Interviewer: The target is a pyridoxamine 5'-phosphate oxidase Alr4036 family FMN-binding domain-containing protein from Phaeodactylibacter: MERFDNPDKFLHDAWHLLIKAAIKRKGDYQKPSVATIDTDGFARQRVIVLREVDLQNRQLTFFTDARSPKVGDLRNHPYLSCLFWDERKKVQIRMNGKTILEQGSESCRQYWDRLPVQGRSSYAALSAPGTPQKTDNVPLPDHWHDEMDLQETAYAFEHFMVIRSQVYRADLLHLHHEGHQRAKFSYQDGAWAGSWVAP

The starting binder is a nanobody, numbered sequentially along its chain: EVQLVESGGGLVQPGGSLTLSCAASGFTVSSYTMAWYRQAPGKKRELVAFITRFGYIDYMDSVKGRFTISRDNAKNSVYLQMNSLRAEDTAVYYCAAEFLFGEPDSWGQGTLVTVSS

Modelled complex:
């Protein structure tokens, strides 16, 4: 990837890369590592899937199981730190956002109605994520299969949660053989402000 | 129940213009990312343009500045205005609705665009 001419172009291109990743549903940026803070103040991280990007409102959309520990973390400390890395482009994108959690809303229903049975299984387990068990199997109902009637998955909707992260900081790093580039940005009072910084 | 119907394809000379239309039924186009794809003989289907439900628009590099995607919510339709057409734009063009989990589930039947002198 060619070096960026200025910080503002870097930020615009970073947003476009995330939009394309969510649309094409492939490539390294589709599955960022995201961090929450637990009640003891320790970072917890996991990979999750980037579902949508609303550039105008600076929002990243993710799905999760409402029973997941990350939801408790976000209720106590509603900030999500996202790290996106593309091995081929050598561009790291970090975006920090304040979160809104949605469950049971019309917007959640609209997302849910578009999920196939396979996509609903992440929310269908009879036990919460992280619950101790003796087996390595997902604790789905006995009749669960990919060809089942969608109505039989309806109970799992109560576990479906949407995380929206409204981004207020970005930190962009380009590793390049002719010189690395890093730019940092903050969003305040309706505008992005940022500059080159030392890599 | 979900249907996408393309129209507006045809034979056109190099440098000419065409407008493709995609009428949707069974869903609201403003609630989805809508896209135009094309497939030339012997080639893989490729993404030409898309418009997200939030109004963000992008194009493949080779058509940028020549093609314009637009959406008319009142008519539940999506359009592709193609200007300055070239022979390499010859393809079957497909309208698609992008769903959350990967490949578009809803395609139109396609409309043939032939650019030939």
């Amino acid at each position: 990837m060619e070096r960026f001419d200025n910080p503002d172009k870097f930020l615009h291109d970073a947003w476009h890369l995330l939009i394309k990743a969510a649309i094409k549903r492939k490539g390294d940026y589709q599955k960022p590592s995201v961090a929450t803070i637990d009640t003891d103040g320790f970072a917890r991280q996991r990979v999750i899937v980037l579902r949508e990007v609303d550039l105008q409102n600076r929002q990243l959309t993710f799905f999760t199981d409402a029973r997941s520990p990350k939801v408790g973390d976000l209720r106590n400390h509603p900030y999500l730190s996202c790290l996106f890395w593309d091995e081929r482009k050598k561009v790291q994108i970090r975006m920090n956002g304040k979160t809104i959690l949605e469950q049971g809303s019309e917007s959640c229903r609209q997302y849910w109605d578009r999920l196939p049975v396979q996509g609903r299984s992440s929310y269908a387990a009879l036990s919460a994520p992280g619950t101790p068990q003796k087996t390595d199997n997902v604790p789905l109902p006995d009749h669960w299969h990919d060809e089942m009637d969608l109505q039989e998955t309806a109970y799992a909707f109560e576990h479906f949660m949407v995380i929206r992260s409204q981004v207020y900081r970005a930190d962009l790093l380009h590793l390049h053989h002719e010189g690395h580039q890093r730019a940092k940005f903050s969003y305040q009072d309706g505008a992005w402000a940022g500059s080159w910084v030392a890599p | 129940e979900v249907q996408l119907v393309e129209s507006g394809g045809g034979l056109v000379q190099p440098g000419g213009s065409l407008t493709l239309s995609c009428a949707a039924s069974g869903f609201t186009v403003s609630s989805y990312t809508m896209a135009w794809y094309r497939q030339a003989p012997g080639k893989k289907r490729e993404l030409v343009a898309f418009i997200t439900r939030f109004g963000y628009i992008d194009y493949m590099d080779s058509v940028k500045g020549r093609f314009t995607i637009s959406r008319d919510n009142a008519k539940n339709s999506v359009y592709l205005q193609m200007n300055s057409l070239r022979a390499e734009d010859t393809a079957v063009y497909y309208c698609a609705a992008e769903f959350l989990f990967g490949e578009p589930d809803s395609w139109g039947q396609g409309t043939l665009v032939t650019v030939s002198s």

How does it sit?

Designer: All structures and binding changes here come from computation, not measurement. In CDR2, Arg53 forms a salt bridge with target Glu52, Phe54 lies on the target strand from Glu52 to Asp54, and Tyr56 meets target His16 and Ile19 on a helix. CDR3 reaches target Arg25, Phe63 and the region around Arg114. This design is our initial incumbent, the one to beat.

Interviewer: What does tryptophan in place of Phe101 do in CDR3?

Designer: Predicted binding is about the same. The larger ring keeps the contacts with target Leu115, Pro116 and Gly119 and adds Arg51, without evident benefit.

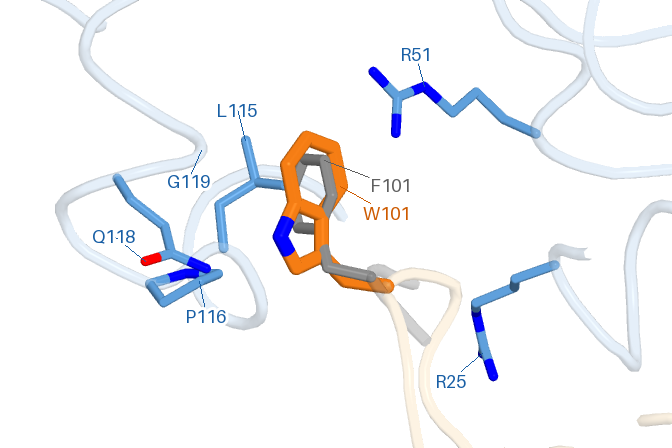
Tryptophan (orange) in place of Phe101 (gray), with target residues in blue, including Arg51, Leu115 and Pro116. Throughout, dashed lines are the polar contacts of just the one model drawn; some don't hold up in repeat predictions, and the text doesn't count them.

Interviewer: And asparagine in place of Leu100?

Designer: It is predicted to leave binding much as it was. Leucine rests against target Phe63 and Tyr111, whereas asparagine only grazes Asp113 and Arg114. The binder shifts and its Phe101 takes over those aromatic partners, which may compensate.

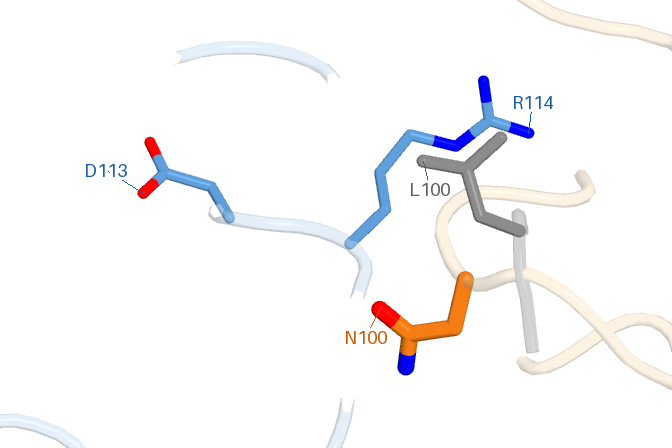
Asparagine in place of Leu100 near target Asp113 and Arg114, with the old binder overlaid on the new pose.

Interviewer: What about tyrosine in place of Phe101?

Designer: No real change in binding is predicted. Tyrosine keeps target Pro116 but gives up Leu115 and Gly119, suggesting some latitude in how an aromatic ring sits here.

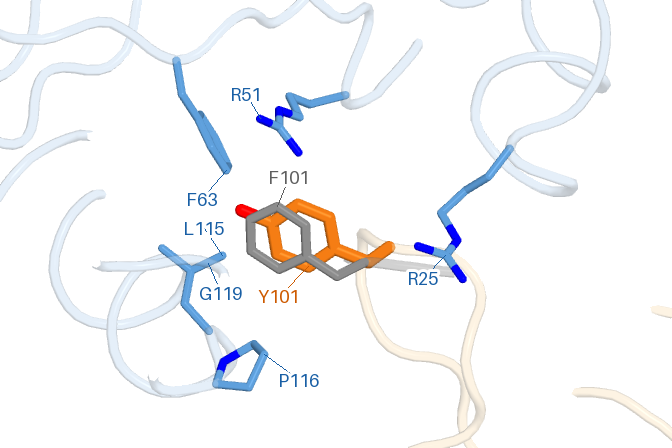
Tyrosine in place of Phe101, with target Leu115, Pro116 and Gly119.

Interviewer: In CDR2, how does arginine in place of Phe54 fare?

Designer: It is predicted to diminish binding. Phenylalanine covers target Glu52, Val53 and Asp54. A positive charge might seem suited to that acidic strand, but this variant cannot be placed reliably, so its contacts are unknown.

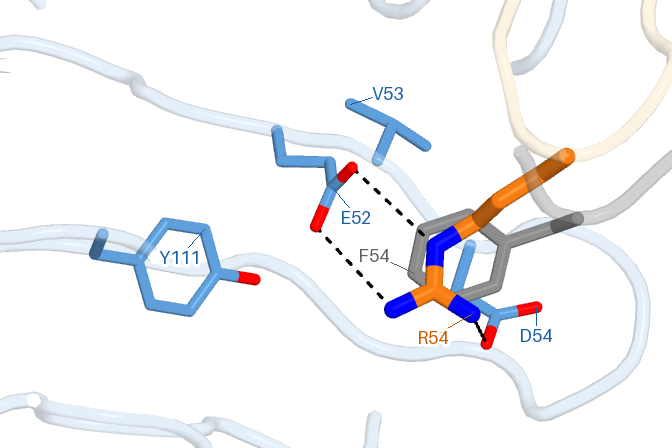
Arginine in place of Phe54, with target Glu52, Val53 and Asp54.

Interviewer: And tryptophan in place of Phe50?

Designer: Modelled binding holds steady. This CDR2 ring still touches target Ile23 and now reaches Lys24, but binder Tyr56 loses its hydrogen bond to target His16 and CDR3 contacts rearrange. Gains and losses may cancel.

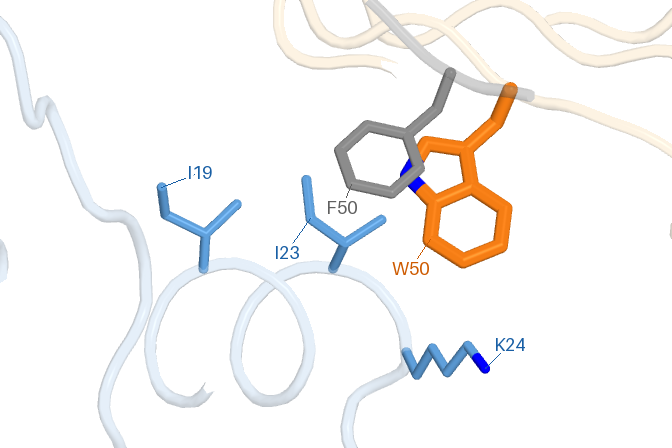
Tryptophan in place of Phe50, with target Ile19, Ile23 and Lys24.

Interviewer: What happens with aspartate in place of Phe99?

Designer: Predicted binding is roughly unchanged, though the pose is uncertain. This CDR3 phenylalanine leans on target Arg114 while its backbone hydrogen-bonds to Arg25. Aspartate could in principle pair with either arginine, but no dependable structure shows that.

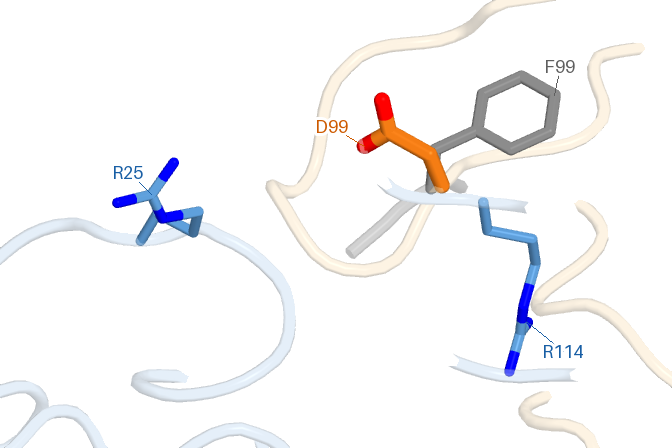
Aspartate in place of Phe99, with target Arg25 and Arg114.

Interviewer: How about leucine in place of Arg53?

Designer: This mutation is predicted to diminish binding. Leucine can supply neither arginine's salt bridge to target Glu52 nor its hydrogen bond to Tyr111. That is a plausible cause, although the variant's placement is unresolved.

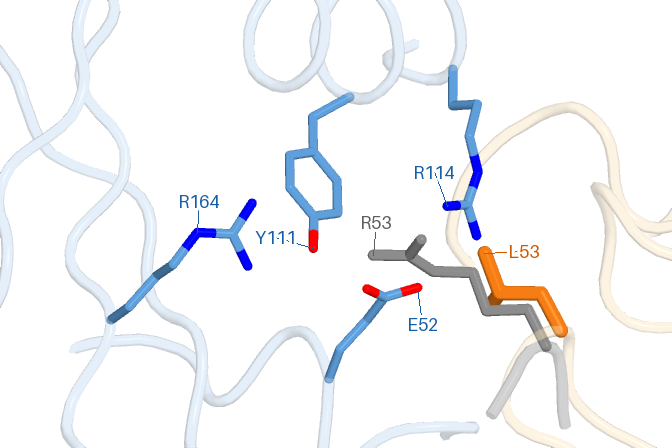
Leucine in place of Arg53, with target Glu52, Tyr111, Arg114 and Arg164.

Interviewer: And methionine in place of Phe50?

Designer: Binding is expected to stay about level. Methionine preserves the contact with target Ile23 as the pose shifts. Binder Asp58 gains a salt bridge to target Lys24, while the hydrogen bond to target His16 goes. Position 50 seems to accept various hydrophobic side chains.

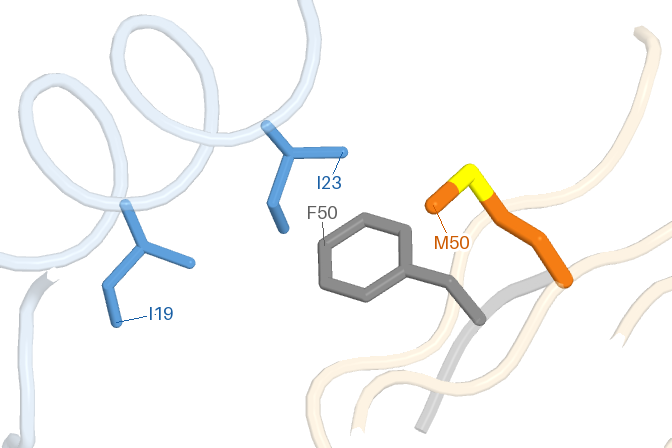
Methionine in place of Phe50, with target Ile19 and Ile23.

Interviewer: What does glycine in place of Arg53 do?

Designer: Glycine is predicted to diminish binding, and it yields no trustworthy pose. Removing the side chain takes a positive charge away from target Arg164, but losing the bonds to Glu52 and Tyr111 probably matters more. The starting design remains the incumbent.

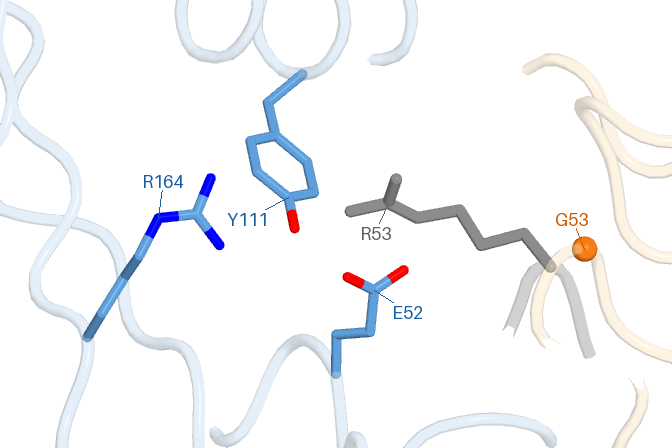
Glycine in place of Arg53, with target Glu52, Tyr111 and Arg164.

Interviewer: And leucine in place of Phe99?

Designer: That is predicted to boost binding greatly, and the variant becomes the incumbent. Position 99 stops packing against target Arg114, and its backbone hydrogen bond moves from Arg25 to Arg114. The backbone of binder Glu98 bonds to that arginine too. Binder Phe101 leaves target Pro116 and takes over target Phe63 and Tyr111 from binder Leu100. A smaller hydrophobic residue may let the loop settle better. Phe101 gains those same partners in variants with no predicted benefit, so that move alone is unlikely to explain it.

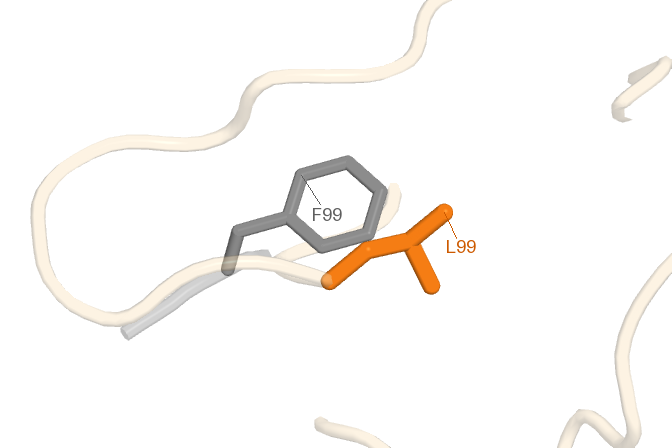
Leucine in place of Phe99, with the old binder overlaid on the new pose and no target residue near enough to draw.

Interviewer: From there, what about glutamine in place of Leu99?

Designer: Glutamine is predicted to diminish binding, so leucine stays. The backbone bond to target Arg114 gives way to glancing contact. Binder Glu98 loses its salt bridge to target Arg25, and binder Phe101 leaves target Phe63 and Tyr111. Position 99 appears to matter through how it arranges its neighbors.

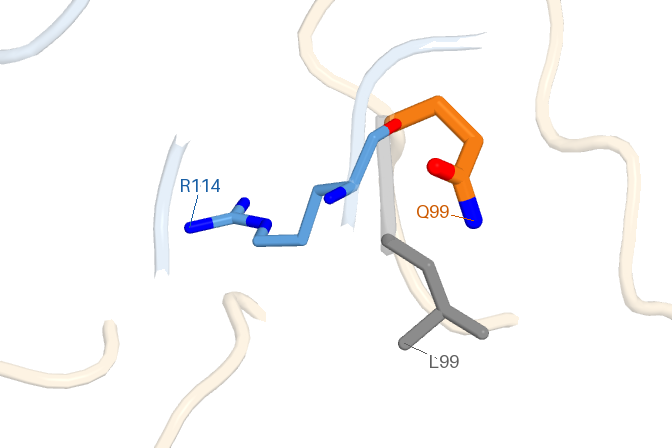
Glutamine in place of Leu99 near target Arg114, with the old binder overlaid on the new pose.

Interviewer: How does asparagine in place of Phe54 fare?

Designer: It is predicted to diminish binding sharply. No reliable pose emerges, but a small amide presumably cannot replace the ring's broad contact with target Glu52, Val53 and Asp54.

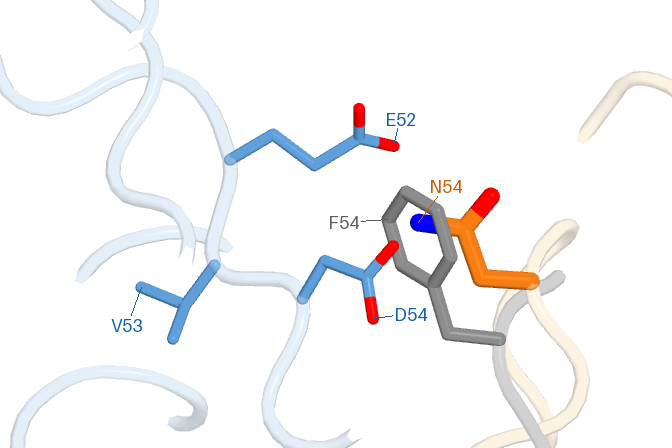
Asparagine in place of Phe54, with target Glu52, Val53 and Asp54.

Interviewer: And lysine in place of Phe54?

Designer: This too is predicted to diminish binding. Lysine touches target Glu52 and forms a salt bridge with Asp54, but loses Val53. Together with arginine and asparagine, it suggests that hydrophobic coverage of this strand is worth more than polar or charge pairing.

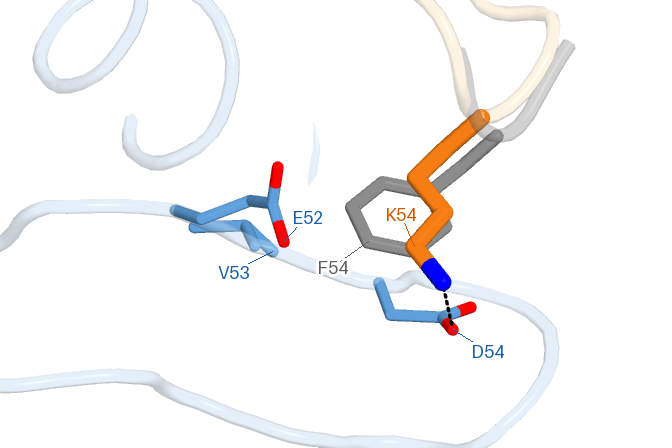
Lysine in place of Phe54, with target Glu52, Val53 and Asp54.

Interviewer: What about tryptophan in place of Gly102?

Designer: The mutation is predicted to diminish binding. This CDR3 glycine only brushes target Ile23 and Arg25, while tryptophan lies against Pro116 and Gln118. Those added contacts don't explain the result; perhaps the loop needs glycine's flexibility.

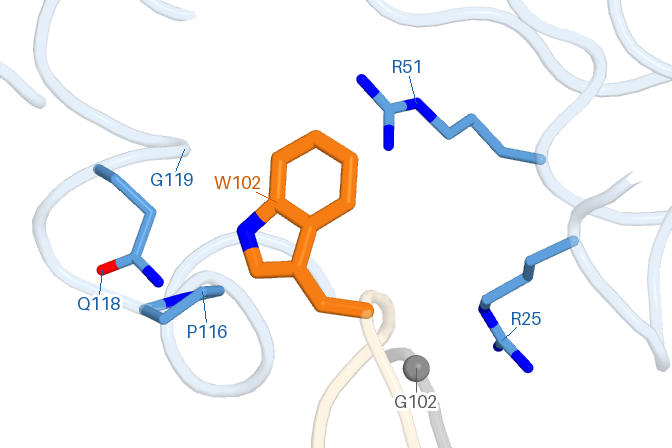
Tryptophan in place of Gly102, with target Arg25, Pro116 and Gln118.

Interviewer: And aspartate in place of Tyr56?

Designer: Aspartate is predicted to boost binding, and it joins Leu99 in the incumbent. It keeps target Ile19, gives up His16, and meets Leu55, hydrogen-bonding to its backbone. Binder Thr33 gains contact with target Ile23, and binder Phe50 with target Ile19 and Lys20. The new bond and snugger fit against the helix may outweigh having target Asp54's negative charge nearby.

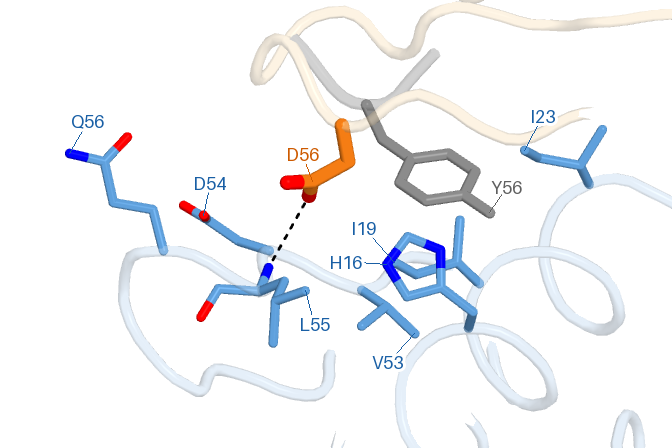
Aspartate in place of Tyr56, with target His16, Ile19, Asp54 and Leu55.

Interviewer: What happens with valine in place of Arg53?

Designer: It is predicted to diminish binding severely. In the incumbent, arginine still bonds to target Glu52 and Tyr111, despite lying near Arg114. Valine's side chain can make neither bond, and where this variant sits is unclear.

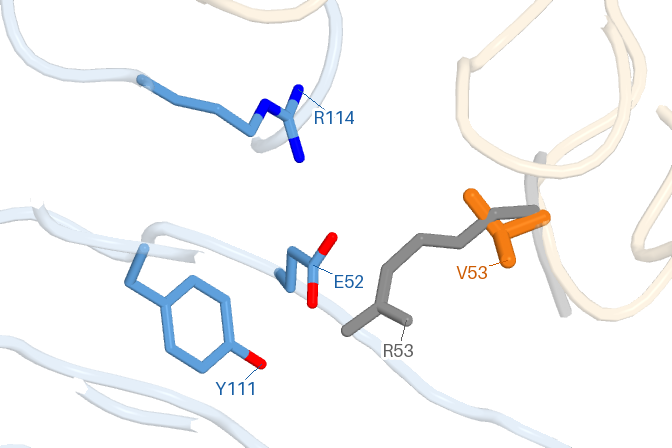
Valine in place of Arg53, overlaid on the earlier design's pose, with target Glu52, Tyr111 and Arg114.

Interviewer: And glutamine in place of Leu100?

Designer: This variant is predicted to boost binding and becomes the incumbent. Both side chains rest on target Arg114. Binder Glu103 gains target Pro116, while target Lys20 loses both its packing with binder Asp58 and its closeness to the like-charged binder Lys64. These contacts don't clearly explain the gain. Asparagine here made no predicted difference in the starting design, so chain length or the surrounding mutations may matter.

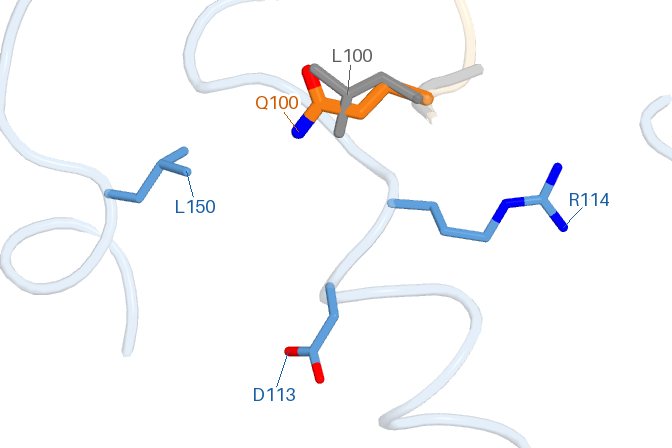
Glutamine in place of Leu100, with target Asp113, Arg114 and Leu150.

Interviewer: Which design comes out best overall?

Designer: The one carrying Asp56, Leu99 and Gln100, which together are predicted to boost binding greatly over the start, with a confidently modelled interface: EVQLVESGGGLVQPGGSLTLSCAASGFTVSSYTMAWYRQAPGKKRELVAFITRFGDIDYMDSVKGRFTISRDNAKNSVYLQMNSLRAEDTAVYYCAAELQFGEPDSWGQGTLVTVSS

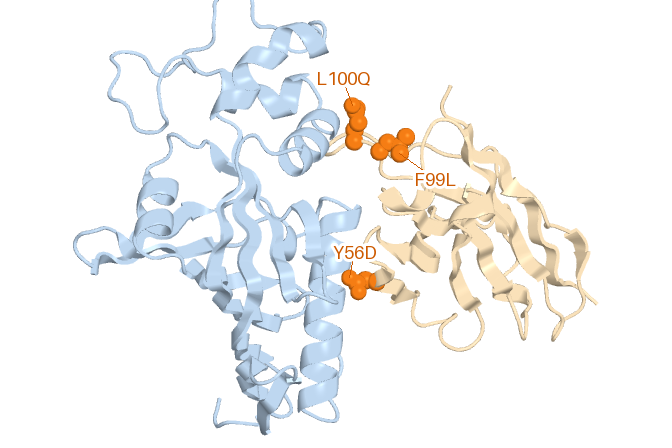
The final complex, with the target pale blue, the binder pale orange and the mutated side chains Asp56, Leu99 and Gln100 as orange spheres.

Interviewer: So what does this target want from a binder?

Designer: In CDR2, the predictions favor arginine at 53 to bond with target Glu52 and Tyr111, phenylalanine at 54 to cover the strand around target Val53, and aspartate at 56 to reach target Leu55's backbone. Position 50 accepts several hydrophobic side chains against target Ile23.

In CDR3, they favor leucine at 99, with the loop's backbone bonding to target Arg114 and binder Glu98 pairing with target Arg25. Glutamine suits 100 in that setting, alongside an aromatic ring at 101 against target Phe63 and Tyr111.

They argue against trading Arg53 for a nonpolar residue, putting polar or positive side chains at 54, and placing glutamine at 99 or tryptophan at 102. An extra salt bridge or added bulk does not by itself improve predicted binding, so judge each mutation by what happens across the interface.